Client: What surface of the target does this binder cover?

Consultant: The target is the ribosome maturation factor RimM from Anaplasma, possibly just one domain of it. The helices of a 75-residue minibinder cover strands and loops in its N-terminal half, while the binder's tail runs along a central strand and reaches a loop near the C-terminus. All structures and outcomes here are computed, not measured.

Client: Here is the target sequence: MNIDDTFILLGVIYAAHGVRGCVKIKTFTHDPSDIAAYGPLTDGSESLKVSVMSVIKNGCVIAKISGIDDRCSAEALKNKKLYVSSSCLPKLKNDEFYKDELIGLSVKLPDDTIFGIVTEVFNFGSGDIVEISTPQGKKEMFSFTSNIFPSIDMKTREMTIVPPEIVGVYK

And here is the starting binder, our first running best: DFFFSLVRSLLRFLRRALGYEPEEELSRSNIRGMIKTLEELERKGEEDIEIVQLIIETIKEHPELYRKRVKKPSQ

A model of the two together, with the target as the first chain:
Amino acid sequence: MNIDDTFILLGVIYAAHGVRGCVKIKTFTHDPSDIAAYGPLTDGSESLKVSVMSVIKNGCVIAKISGIDDRCSAEALKNKKLYVSSSCLPKLKNDEFYKDELIGLSVKLPDDTIFGIVTEVFNFGSGDIVEISTPQGKKEMFSFTSNIFPSIDMKTREMTIVPPEIVGVYK
Amino acid sequence: DFFFSLVRSLLRFLRRALGYEPEEELSRSNIRGMIKTLEELERKGEEDIEIVQLIIETIKEHPELYRKRVKKPSQ
Repeated sequence: MNIDDTFILLGVIYAAHGVRGCVKIKTFTHDPSDIAAYGPLTDGSESLKVSVMSVIKNGCVIAKISGIDDRCSAEALKNKKLYVSSSCLPKLKNDEFYKDELIGLSVKLPDDTIFGIVTEVFNFGSGDIVEISTPQGKKEMFSFTSNIFPSIDMKTREMTIVPPEIVGVYK
Repeated sequence: DFFFSLVRSLLRFLRRALGYEPEEELSRSNIRGMIKTLEELERKGEEDIEIVQLIIETIKEHPELYRKRVKKPSQ
């Protein structure tokens, strides 16, 4: 089995539970009961059908695994890592960007006049704010919205600003 | 001492990667689960080296999950 494919660790079986083949799993999900909700779980070689029976403390669950029906079989699974394929990851939405790719973008006015370069992105709790350094070295801040930044071209690493009329400390 | 210094470093990294908005998607759920696990180790004073190694390996295998994302909402 080649595990060079991209897999995301979601849990580890650490013990058998009871005599009917249930297991205890340490989960790495926000809600432990969702360990099987993101896609088919695999150990890197085969798919595992996992049903959460109960949530126990410390981010752990008791689970039933299809085809594991006695304690001996469950004990053989100790230390088995449980993964989901990275193909189950959601793609970036059209309105989402990586922060590190926005920093350094050229910013221009609609007439292609140079406005500045993105130096930072902040979020104080009500949305992302872009800091732009002008050619004069002044730093200006704008809400990262479609009204102010109607277009972004990541291939050319440029974006267009339509500045609102704003009076601030930097001006 | 070294172990919990490492746990705190991982917590700083994961919290920075998480961002400000709650998300139900796999990558953010996985980050939150890792944070909870590390916080529990720190709270209990437990040195579970295998768990921490698994977290480090996952981060190394999937660096794209730990890049900070921003949104540009439409009006």

What happens with the binder substitutions L26I and N30A?

Consultant: The variant is less likely to bind, by the model, and has no reliable placement. In the starting binder's second helix, L26 rests against the target's L10, Y38, V84 and L89, and N30 hydrogen-bonds to the target backbone at L9 and F28. Isoleucine changes the hydrophobic shape and alanine cannot make those bonds, so either could be responsible.

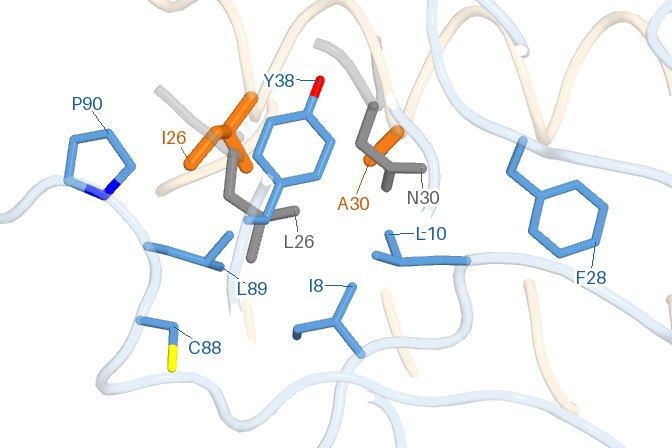
L26I and N30A near target L10, F28, Y38 and L89, with old side chains gray, new ones orange and target residues blue. Here and below, any dashes link polar atoms that lie close in one sampled model; a bond that most other predictions lack is treated as absent in the text.

Client: What about G33T, in the same helix?

Consultant: It is inferior by the score, with no dependable pose. The binder's G33 only grazes the target's F28, T29 and H30, perhaps leaving too little room for a branched side chain.

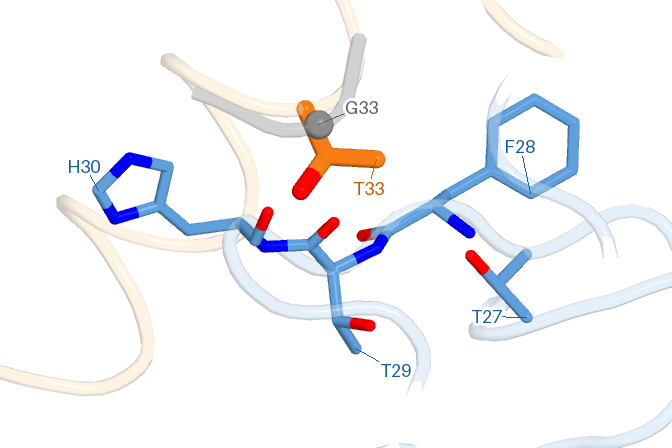
G33T laid onto the earlier pose, beside target F28, T29 and H30.

Client: And L26I with R67Y?

Consultant: Binding is predicted to be weaker, and the pose is uncertain. The binder's loop residue R67 forms salt bridges with the target's D100 and E101, which neutral tyrosine cannot replace. L26I is again present, so the cause stays open.

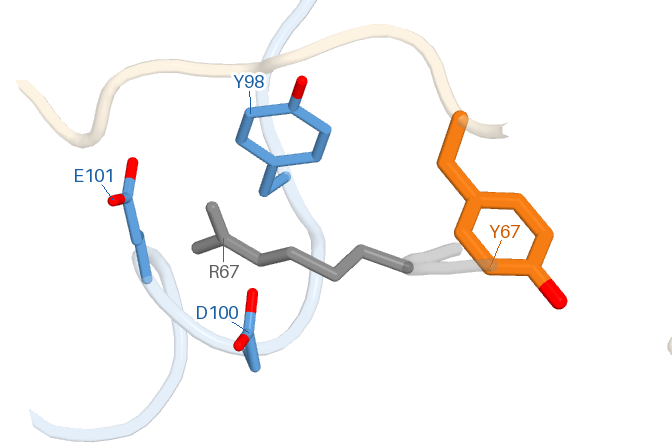
R67Y laid onto the earlier pose, near target Y98, D100 and E101.

Client: How does G33E fare?

Consultant: By the model it is less likely to bind, and it finds no clear position. Glutamate and threonine differ in charge and shape, so added bulk against the target's loop is the simplest shared explanation.

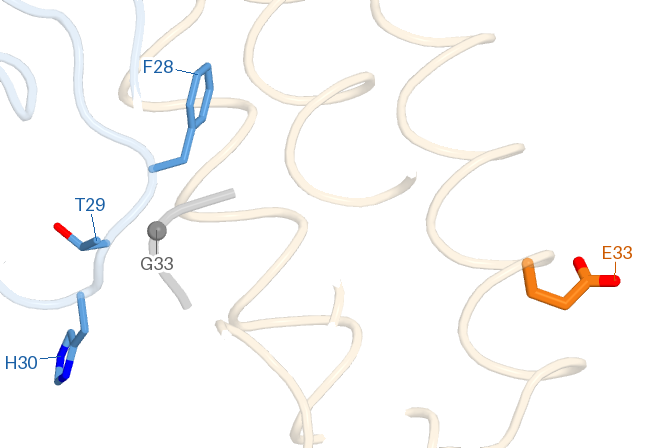
G33E laid onto the earlier pose, facing target F28, T29 and H30.

Client: Suppose N30A is paired with E40D.

Consultant: That pair is predicted to bind more weakly, without a trustworthy pose. Alanine gives up the side-chain bonds to the target backbone, while aspartate shortens the binder's E40, which lies against target N58. Neither effect is isolated.

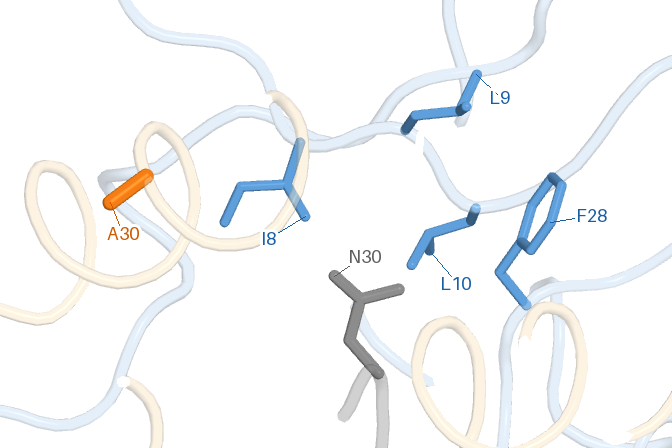
N30A laid onto the earlier pose, by target L9, L10 and F28.

Client: What do R32M and G33Q do?

Consultant: The result is inferior by the score, and its placement is unresolved. The binder's R32 leans on target H30, and methionine removes its charge. Glutamine fits the suspected crowding at position 33, though R32M may contribute.

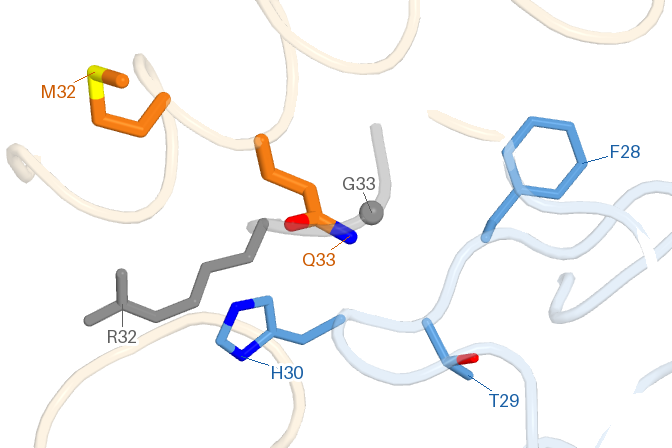
G33Q and R32M laid onto the earlier pose, near target F28, T29 and H30.

Client: In the tail, what about K68L with K72R?

Consultant: Weaker binding is predicted, with no convincing pose. The binder's K68 pairs its backbone with target K99, despite their like charges. Its K72 lies against target F144, T145, S146 and I152. Both replacements can still form backbone bonds, so the old contacts give no clear explanation.

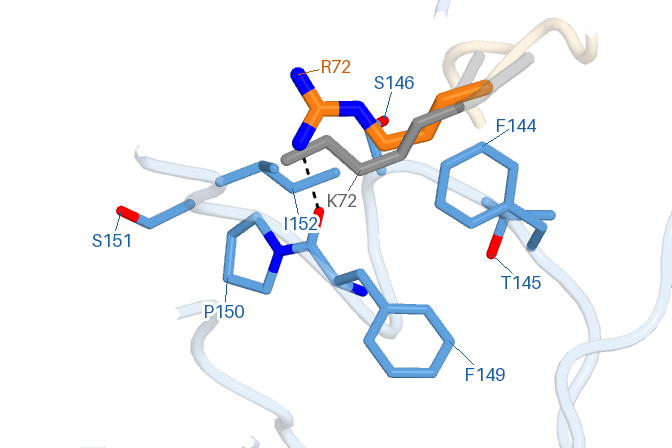
K72R near target F144, T145, S146 and I152.

Client: And R32S with K68Q?

Consultant: The model makes this one less likely to bind and cannot place it firmly. Serine has little length to lay against target H30. That loss might outweigh any relief of repulsion with target K99.

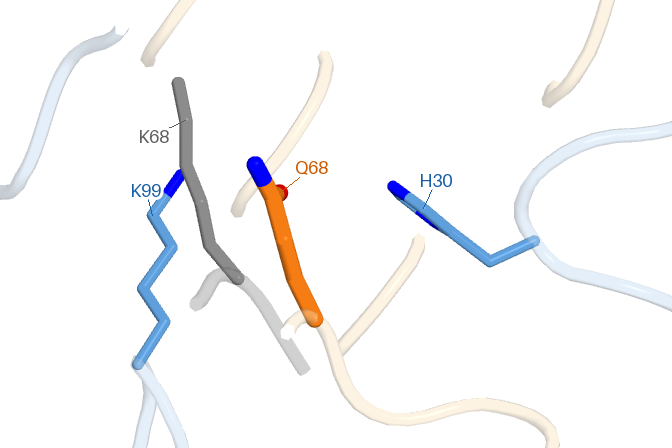
K68Q, with target K99 and H30 drawn.

Client: How about E40L and I51M?

Consultant: By the score they are inferior, again with an uncertain pose. Leucine puts a nonpolar group beside target N58, and flexible methionine replaces the third-helix isoleucine that sits on target F28. Either might fit less well.

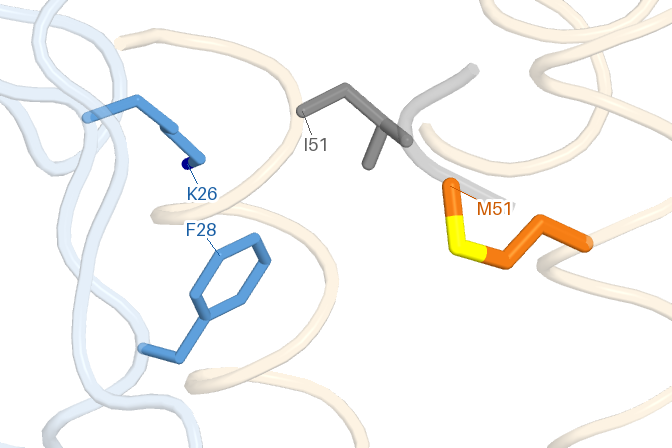
I51M laid onto the earlier pose, near target K26 and F28.

Client: What follows from Y20F and S29I?

Consultant: This variant is predicted to bind more weakly and lacks a settled pose. Both substitutions remove a hydroxyl. The binder's Y20 hydrogen-bonds to the backbone of target N123, and its S29 to target Y38 and the H30 backbone. Losing such bonds is a plausible cost. The starting design remains the running best.

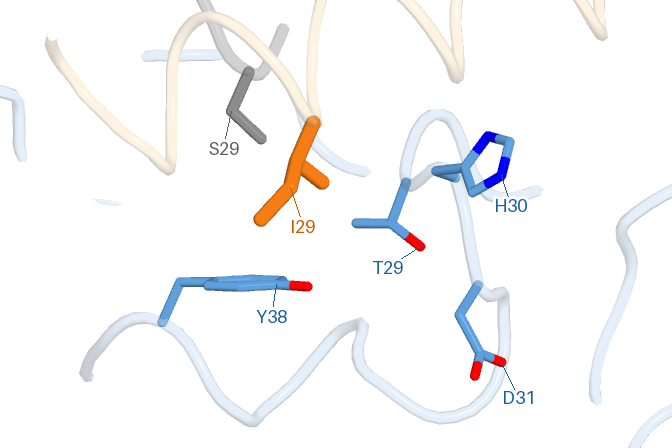
S29I beside target H30, D31 and Y38.

Client: What about R16Q with E24H?

Consultant: This variant is far more likely to bind, by the model, and becomes the running best. Neither original residue has a steady target contact, and Q16 in the first helix has none either. In the following loop, the binder's H24 now lies on target L89 and P90, though its V70 loses contact with the side of target F97. A ring plausibly suits that nonpolar patch better than a carboxylate, but the credit belongs to the pair.

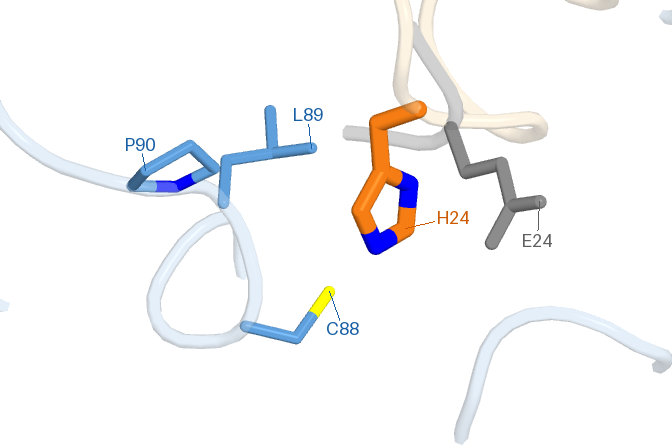
E24H next to target C88, L89 and P90.

Client: Building on that, what does E25S do?

Consultant: It is about level by the score, so the running best stands. The binder's E25 rests on target Y38, which the shorter serine scarcely reaches. Small gains and losses elsewhere may cancel, and that contact seems dispensable.

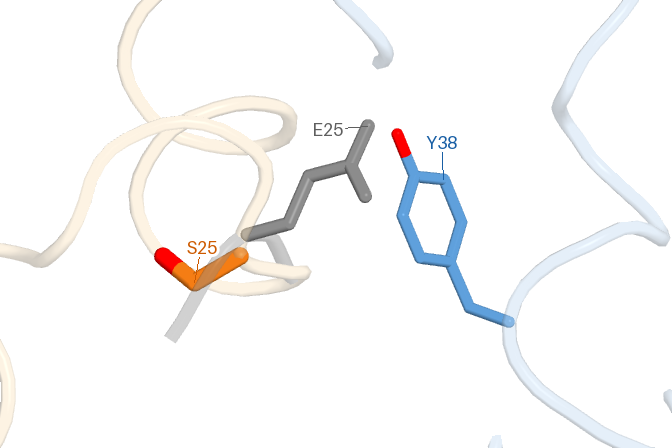
E25S beside target Y38.

Client: And L54F with P73V?

Consultant: Much weaker binding is predicted. In the third helix, F54 keeps leucine's contacts with target L9 and K81 and adds V12. In the tail, V73 loses proline's contact with target T145 but adds a backbone bond to F144. These contacts do not explain so large a drop, although ring crowding or lost proline rigidity could.

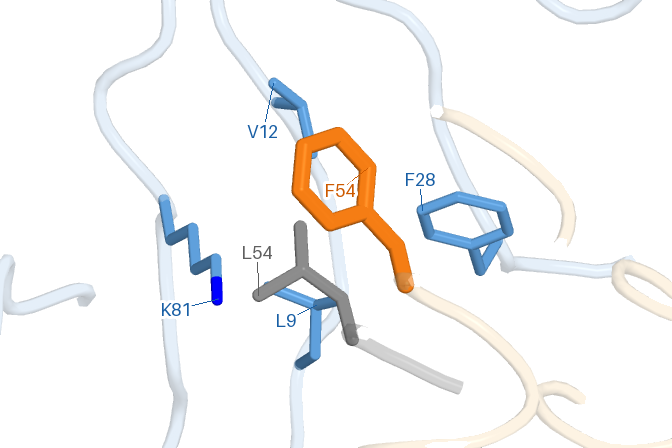
L54F among target L9, V12, F28 and K81.

Client: What happens with K44N and K72R?

Consultant: The pair is superior by the score and is carried forward. The binder's second helix loses the hydrogen bond from K44 to target N58. R72 keeps lysine's contacts, adds a salt bridge with target D95 and also lies against F97 and F149. Arginine's broad, charged end seems suited to this acidic and aromatic site, though K44N may share the credit. The earlier K72R variant had a different partner and background, so arginine itself need not have been its problem.

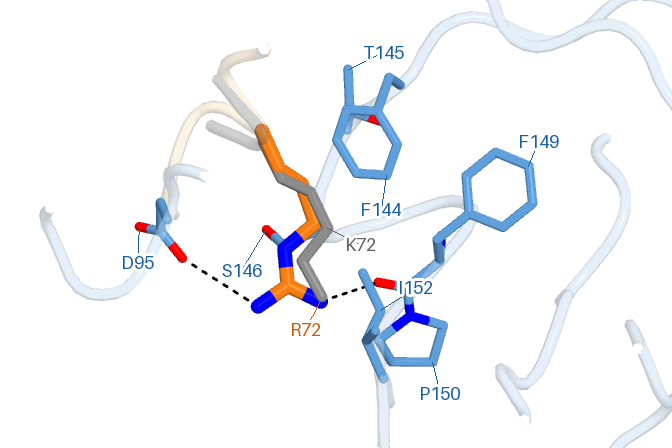
K72R near target D95, F144, S146 and F149.

Client: How do H62N and K68L fare?

Consultant: They leave the binder less likely to bind, by the model, and are not kept. In the loop after the third helix, N62 retains the bond to the backbone of target F7 but loses histidine's packing on T6 and F7. L68 keeps lysine's contacts with target K99. The missing ring may matter, yet every variant altering K68 has also scored lower.

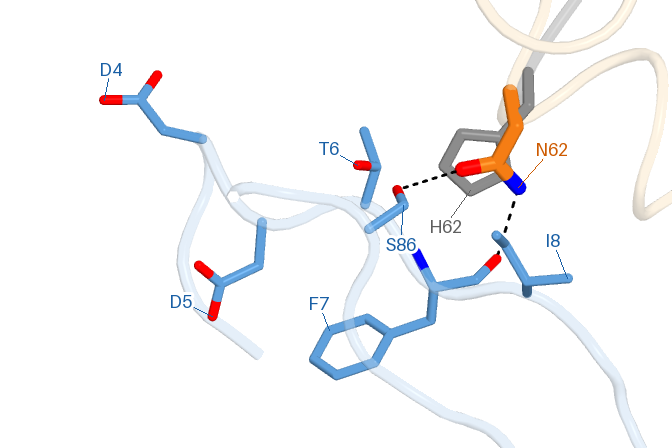
H62N near target T6, F7 and I8.

Client: What about E64F?

Consultant: It is predicted to bind more weakly. The binder's loop residue E64 just brushes target Y98, and phenylalanine only skims T6, S86, L89 and Y98. The ring probably stays exposed without finding a pocket.

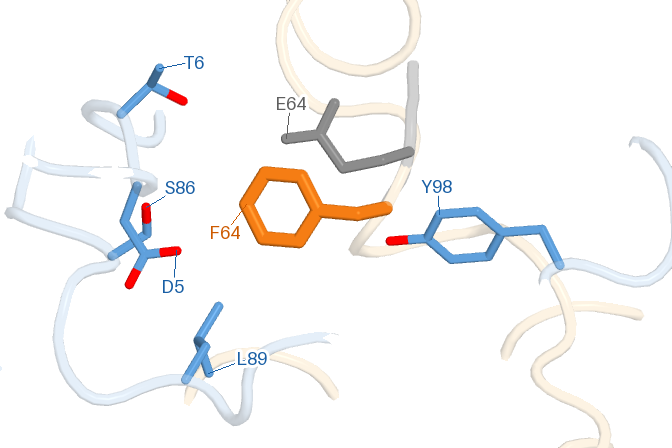
E64F near target T6, S86, L89 and Y98.

Client: And T58E?

Consultant: Tighter binding is predicted, making this the running best. Threonine in the third helix hardly reaches target L9, whereas glutamate lies along I8 and L9 and hydrogen-bonds to the L9 backbone. The binder's M34 also gains contact with target F28. This lone substitution earns the credit, probably through its longer reach and hydrogen-bond acceptor.

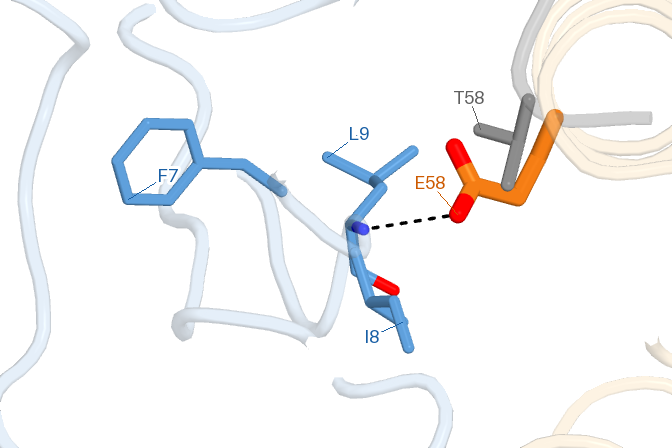
T58E alongside target F7, I8 and L9.

Client: What comes of E23Q with E64K?

Consultant: The score rates it inferior. The binder's E23 sits near the like-charged target E96 but also rests on P90, and Q23 holds no steady contact. K64 still touches target Y98. The tail loses the salt bridge from R72 to target D95 and hydrogen bonds to target K91 and N147, which may outweigh any eased repulsion.

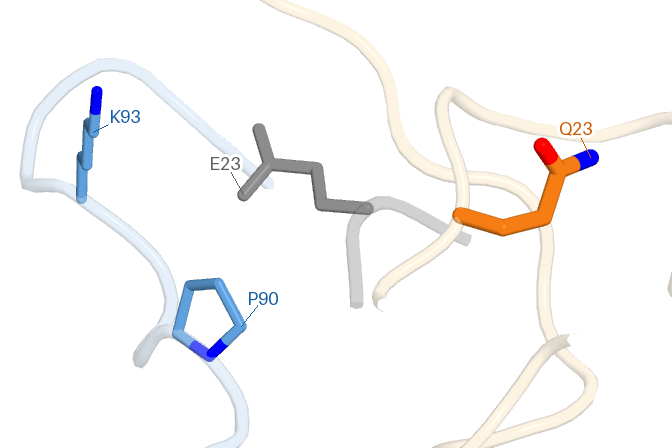
E23Q near target P90 and K93.

Client: Which design is best overall?

Consultant: The one carrying R16Q, E24H, K44N, T58E and K72R. By the model, it is far more likely to bind than the start, and its predicted interface is confident.

Its sequence is: DFFFSLVRSLLRFLRQALGYEPEHELSRSNIRGMIKTLEELERNGEEDIEIVQLIIEEIKEHPELYRKRVKRPSQ

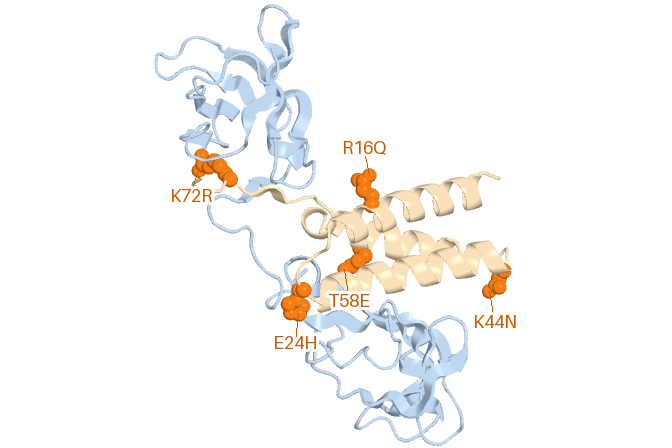
The final complex, with the target pale blue, the binder pale orange and side chains that differ from the start as orange spheres.

Client: So what does this target want from a binder?

Consultant: The predictions favor a close-fitting second helix: leucine at binder position 26 for the hydrophobic patch, hydrogen-bonding serine and asparagine at 29 and 30, and glycine at 33. They also favor histidine at 24 beside target L89, and glutamate at 58 reaching the target's L9 backbone. The tail pairs its backbone with the target's central strand, with R67 meeting target D100 and E101, and R72 meeting D95 and its aromatic neighbors. Many of these preferences rest on paired substitutions and remain tentative.

The predictions argue against bulk at binder position 33 and phenylalanine at 64. Less certainly, they discourage stripping the second helix of its hydrogen-bonding groups or replacing L54, H62, K68 or P73.